Researcher: The target is ribonuclease HI from Planococcaceae: MIEVFVDAATAGSPKVSAVGVFIRGEGHSIKHKEFVGEMDNHVAEFTALIKGLEIAAELTSEMVSIKSDSKVVVDAFEKEFIKNTLYKPLLEEAMKISRTFTYCFIKWIPDSQNRAAHELAGTALRANRKE

The starting nanobody, numbered sequentially along its chain, is: QVQLVESGGGSVQAGGSLRLSCVASGDTFNILFMGWFRQAPGKEREGVAALFTEDGKTYYADSVKGRFTVSLDNAKNTVYLQMNSLKPEDTALYYCAAFRLNRDRRLSSPSYLYWGQGTQVTVSA

Predicted structure:
Amino acid sequence: MIEVFVDAATAGSPKVSAVGVFIRGEGHSIKHKEFVGEMDNHVAEFTALIKGLEIAAELTSEMVSIKSDSKVVVDAFEKEFIKNTLYKPLLEEAMKISRTFTYCFIKWIPDSQNRAAHELAGTALRANRKE
Amino acid sequence: QVQLVESGGGSVQAGGSLRLSCVASGDTFNILFMGWFRQAPGKEREGVAALFTEDGKTYYADSVKGRFTVSLDNAKNTVYLQMNSLKPEDTALYYCAAFRLNRDRRLSSPSYLYWGQGTQVTVSA
């Protein structure tokens, strides 16, 4: 089983975001961070999910466990539904990738348990906000 | 960089039709979806319609289903919103949006949500 930790960091006016992904299991330990430009925190959280699923799909087709501290993302993924028309296409892309695995689970975790992904997102955000 | 320019707004009476256009220019590769949002005075911006670029799947807010149609002309990099059976409640500033997902690391542009400046639609009773 591969564990996929995802998080986003958002700051500024206008809002800019970065994403962090930490993947472990089956002999893997992968850290990914990426500045993703201007977007609000919810779009960024869905972007982090998509990036995490993309990386996991390169590593396995079997079992993936996603960890997120975003209730919006976790609820939408579990229900396979979100009302907001901006987030629907993002959710659909995440669901499309998730269906390539034999099993794909998501679990909400508190931010104190998501520090690796949080630090990755924060580092990428700070690097792009400073010169 | 993607620039979005909306056009086609205006004033119509209830029951009328309008067609909005949004021309995308710049680095339009890797756009995951394009869509339309609207904001009425005193209300939050809400999603109206969206279209996946890969397979053409469309999504609509319940309030516009059956009346509005989103479509894409790839040759012109233009997304359309055909608005029929317009109601006074459809009065709003309509925005085009495009979500770019950078899957190719050779491209320098980030994943990004782009917005147009908006076009006004006014529907009188």

Modeller: All structures and binding outcomes here are computed, and none is a measurement.

Researcher: The first trial is P110->F in CDR3, where proline only grazes the target's F35. What happens?

Modeller: It is predicted to be harmful. Phenylalanine rests against the target's E34, perhaps a poor, charged partner for a greasy ring.

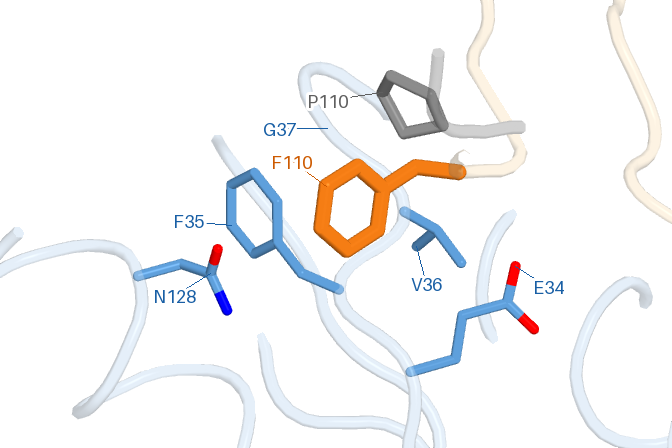
P110->F near E34 and F35, with the old side chain gray, the new one orange and target residues blue. Each close-up shows one of several predicted models, with close polar atoms joined by dashes; only those that persist from model to model count as bonds in the text.

Researcher: And S111->D? That serine brushes the target's E34, V36 and K51.

Modeller: The substitution is predicted to be damaging. Aspartate meets target G37, binder Y112 shifts toward E34 and V36, and binder L101 leaves I50. An acid near E34 may unsettle the loop.

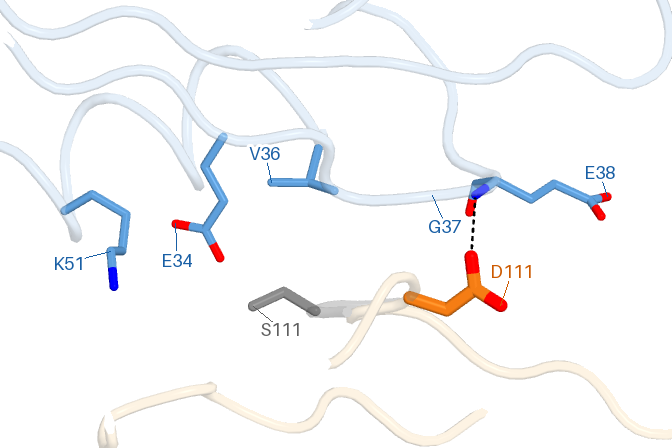
S111->D near target E34, V36 and G37.

Researcher: Next come F33->L, N102->Y and Y112->H. CDR1's F33 covers target L86, P89 and L90, N102 has a backbone hydrogen bond with K51, and Y112 touches G37.

Modeller: Together they are predicted to be very harmful. No reliable binding arrangement emerges, so blame cannot be divided.

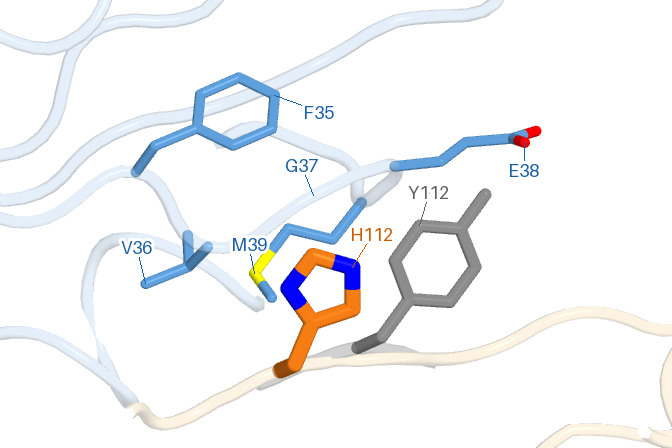
Y112->H near target V36, G37 and E38.

Researcher: What about F52->L in CDR2, which lies against target P89 and E92?

Modeller: This is predicted to be advantageous and becomes the parent. Leucine keeps the same partners. It may fit more comfortably, but the contacts don't explain the gain.

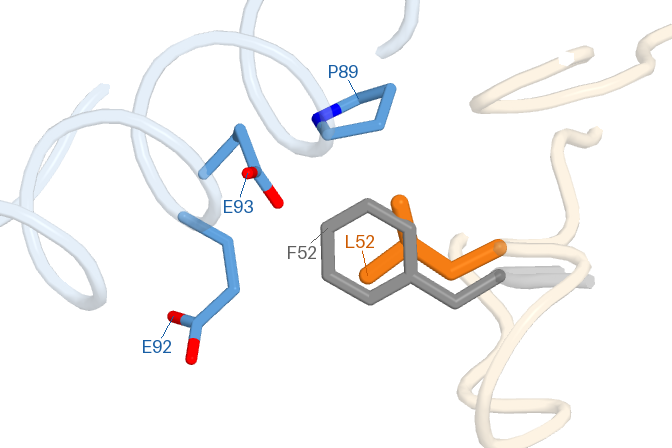
F52->L near target P89 and E92.

Researcher: In CDR3, F99 contacts target M39, T47 and L90. How does F99->Y fare?

Modeller: It is predicted to be tolerated, ranking about level, so the parent stays. Tyrosine keeps T47 and L90 and hydrogen-bonds to T47, which may offset losing M39.

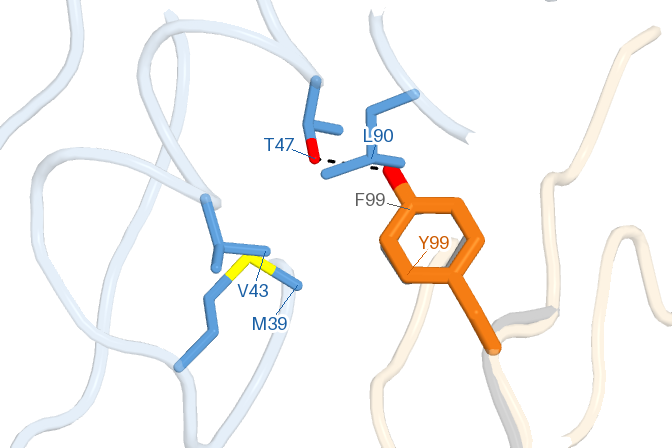
F99->Y near target M39, T47 and L90.

Researcher: Now Y59->V, F99->L and R103->W. CDR2's Y59 rests on target K88 and P89, F99 on M39, T47 and L90, and R103 forms salt bridges with E54 and E93.

Modeller: Predictions make this severely damaging, with no dependable placement of the nanobody. Losing aromatic surface and charge pairing at once may be too much.

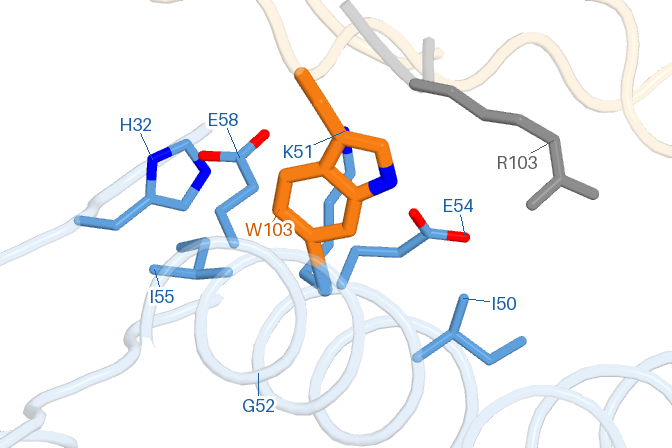
R103->W near target K51, E54 and I55.

Researcher: What of F29->S, F99->Y and S111->T? F29 has no lasting target contact, and F99 sits as before. S111 now hydrogen-bonds to target E34 and K51, with a backbone bond to E34 too.

Modeller: The set is predicted to be helpful and is carried forward. S29 stays clear, Y99 bonds to target T47, and T111 keeps K51 and the backbone bond. Since F99->Y alone was neutral, the others or the combination probably matter.

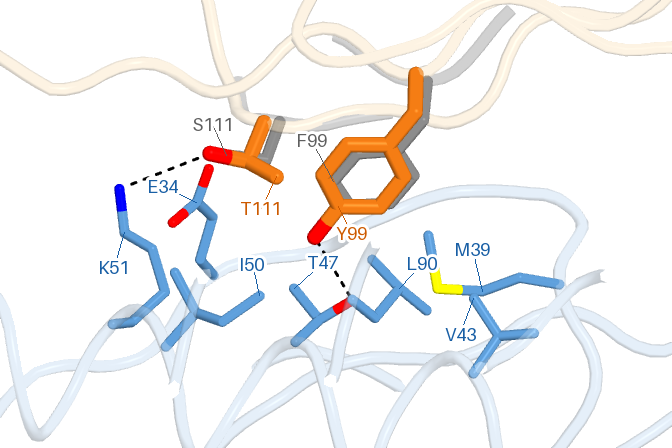
S111->T and F99->Y near target E34, T47, K51 and L90.

Researcher: Then L101->K, P110->V and L113->H, all in CDR3. L101 touches target I50, P110 skims E34 and F35, and L113 meets M39.

Modeller: They are predicted to be highly damaging. V110 makes little contact and H113 keeps M39. K101 pairs with target E54 and E93, while binder R103 loses those bridges and F33 loses L86. The lysine may merely displace the arginine while abandoning I50.

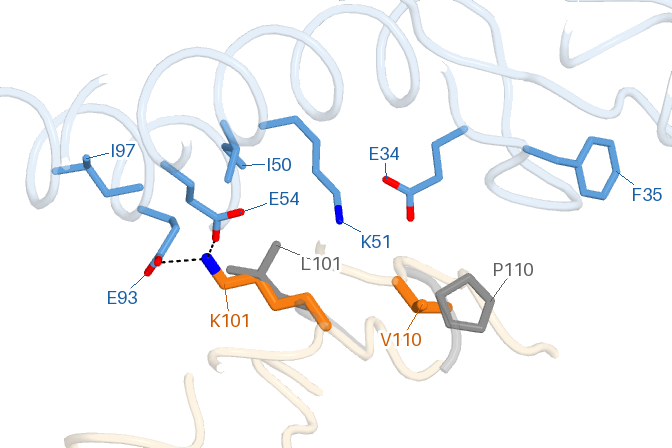
L101->K and P110->V near target E34, I50, E54 and E93.

Researcher: How about Y59->E alone, replacing the ring on target K88 and P89?

Modeller: It is predicted to be very harmful. Glutamate bridges to K88 but loses P89 and approaches the like-charged E92. Binder F33, N102 and R103 also lose contacts, though L107 gains I55. A salt bridge apparently cannot replace the ring.

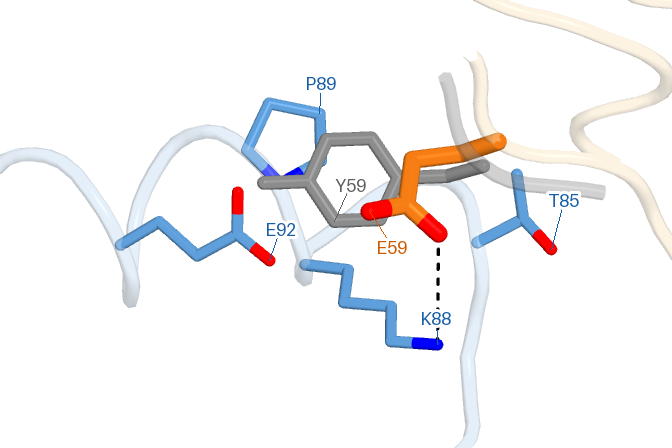
Y59->E near target K88, P89 and E92.

Researcher: Next are E54->G, R106->S and Y112->K. The binder's E54 pairs with target K96, R106 has no stable partner, and Y112 lies along F35, V36 and G37.

Modeller: This trio is predicted to be advantageous, making a new parent. G54 and S106 have no steady partners, and K112 only brushes target V36 and M39. Binder T111 loses its K51 bond and L113 loosens from M39. Trading an acid for a base might suit this glutamate-rich surface, but the contacts don't account for the gain.

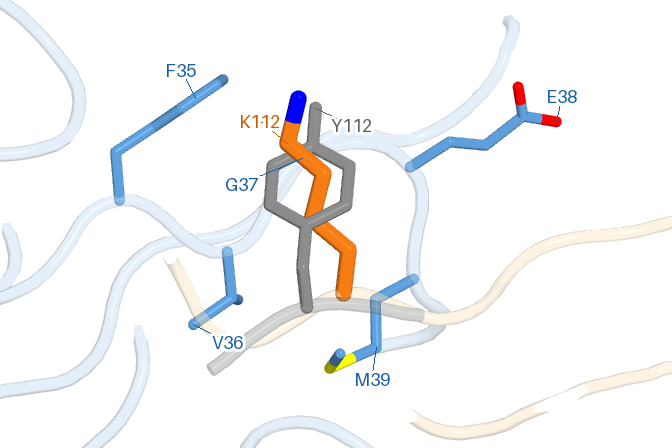
Y112->K near target V36, G37 and M39.

Researcher: And L32->F, L107->M and L113->A? CDR1's L32 touches target E93, CDR3's L107 touches E34, and L113 grazes E38, M39 and L86.

Modeller: The combination is predicted to be strongly damaging. F32 adds target P89 and L90, A113 bonds to V36 through the backbone, and M107 disengages. Despite gains elsewhere, binder F33 loses L86 and L52 loses E92. The larger F32 could be crowding its neighbour, though nothing isolates it.

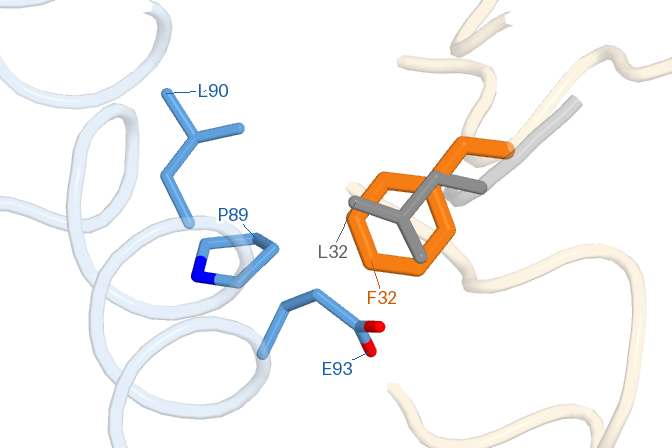
L32->F near target P89, L90 and E93.

Researcher: What does T111->V do? Threonine currently bonds to target E34 through both side chain and backbone.

Modeller: It is predicted to be very harmful. Valine keeps the backbone bond and nestles against E34, V36, T47 and K51, while binder L52 loses E92. It resembles threonine in shape, so the missing hydroxyl is the likely cause, consistent with aspartate also faring badly.

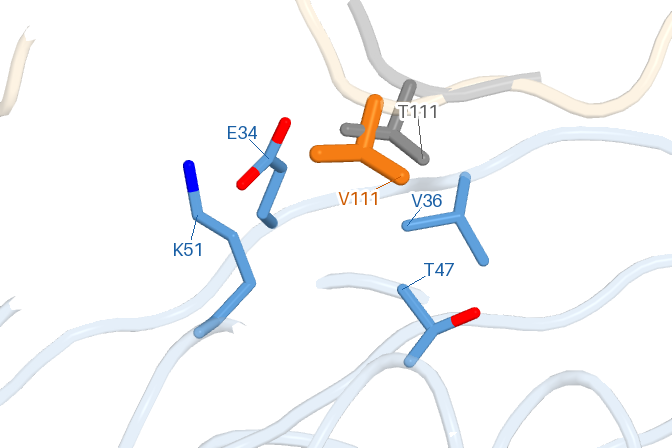
T111->V near target E34, V36, T47 and K51.

Researcher: Consider F33->M, at the ring covering target L86, P89 and L90.

Modeller: That is predicted to be damaging. Methionine keeps L86 and P89 but loses L90, suggesting a flexible chain covers this hydrophobic patch less well.

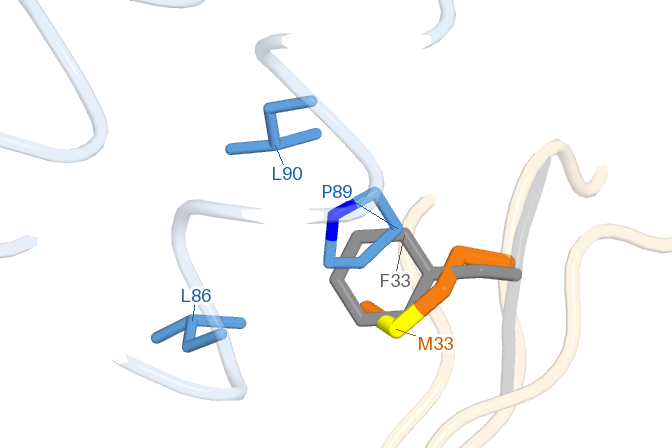
F33->M near target L86, P89 and L90.

Researcher: Now L32->F, Y59->N and L107->W, where the old residues touch target E93, K88 with P89, and E34, respectively.

Modeller: These are predicted to be severely harmful. F32 again spreads onto P89 and L90, N59 retains only K88, and W107 finds no steady partner. Losing the tyrosine ring may contribute, but the effects are entangled.

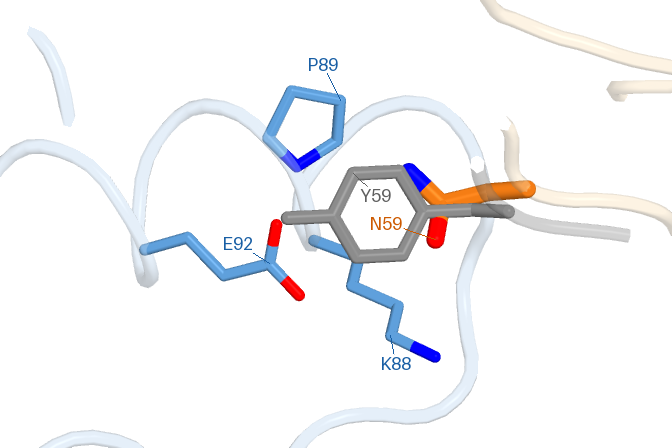
Y59->N near target K88, P89 and E92.

Researcher: What if Y59->L puts a hydrophobic chain in the ring's place on target K88 and P89?

Modeller: It is predicted to be highly damaging. Leucine keeps both partners, so contacts alone don't explain it. Tyrosine's flat ring or its hydroxyl may matter, which fits every replacement tried here.

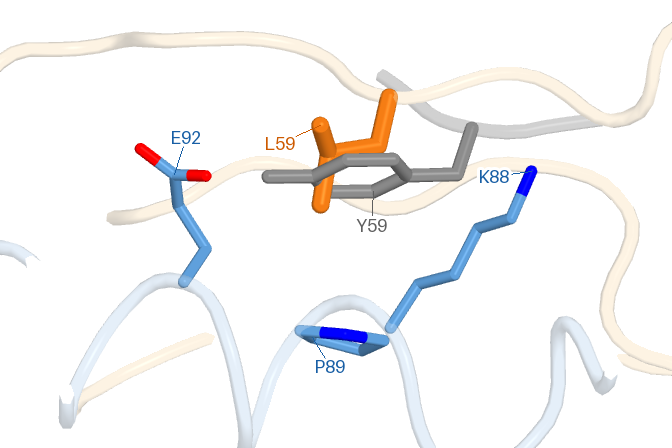
Y59->L near target K88 and P89.

Researcher: And F33->L by itself, on the target's L86, P89 and L90?

Modeller: The substitution is predicted to be harmful. Leucine holds only P89, and new hydrogen bonds from binder Y59 and W115 don't compensate. As with methionine, reduced coverage is the probable cost.

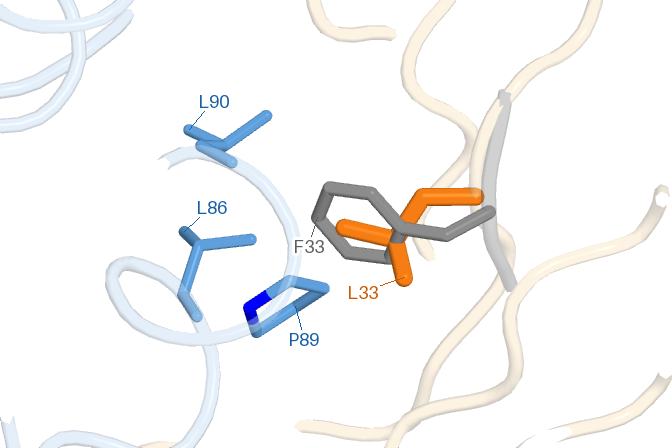
F33->L near target L86, P89 and L90.

Researcher: What about L32->E, L101->V and R105->S? L32 touches target E93 and L101 touches I50. CDR3's R105 lies on H32 and I55 and pairs with E58.

Modeller: They are predicted to be very damaging, leaving no trustworthy complex. An acid beside E93, a shorter reach toward I50 and a lost salt bridge could each contribute.

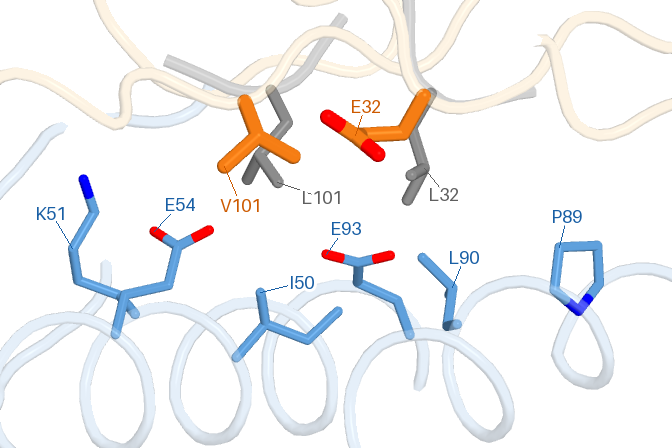
L32->E and L101->V near target I50, L90 and E93.

Researcher: Which design comes out best?

Modeller: The parent carrying F29->S, F52->L, E54->G, F99->Y, R106->S, S111->T and Y112->K. It has a confidently modelled interface and is predicted to be far better than the start: QVQLVESGGGSVQAGGSLRLSCVASGDTSNILFMGWFRQAPGKEREGVAALLTGDGKTYYADSVKGRFTVSLDNAKNTVYLQMNSLKPEDTALYYCAAYRLNRDRSLSSPTKLYWGQGTQVTVSA

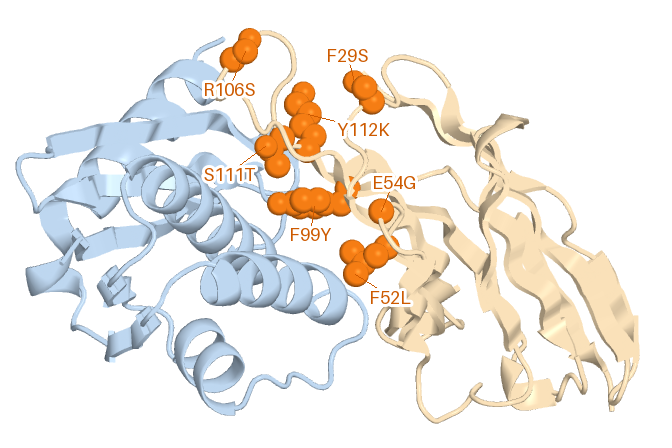
The final complex, target pale blue and binder pale orange, with side chains that differ from the start as orange spheres.

Researcher: What does this target want from a binder?

Modeller: The predictions favor aromatic rings at binder positions 33 and 59, covering the target's L86 to L90 stretch, and leucine over phenylalanine at 52. Position 99 accepts either phenylalanine or tyrosine against L90, while 111 favors a small hydroxyl-bearing residue by E34.

The best model also keeps L32 on target E93, framework F37 on L86, L101 on I50 and L107 on E34. Around them, binder R103 pairs with target E54 and E93, R105 with E58, K57 with E92, and D55 with K96. These positions were changed only in groups or not at all, so their individual worth is less certain.

The predictions argue against acids at 59 or 111, a bulky ring at 110, removing the hydroxyl at 111, and replacing the rings at 33 or 59, even with other hydrophobic side chains.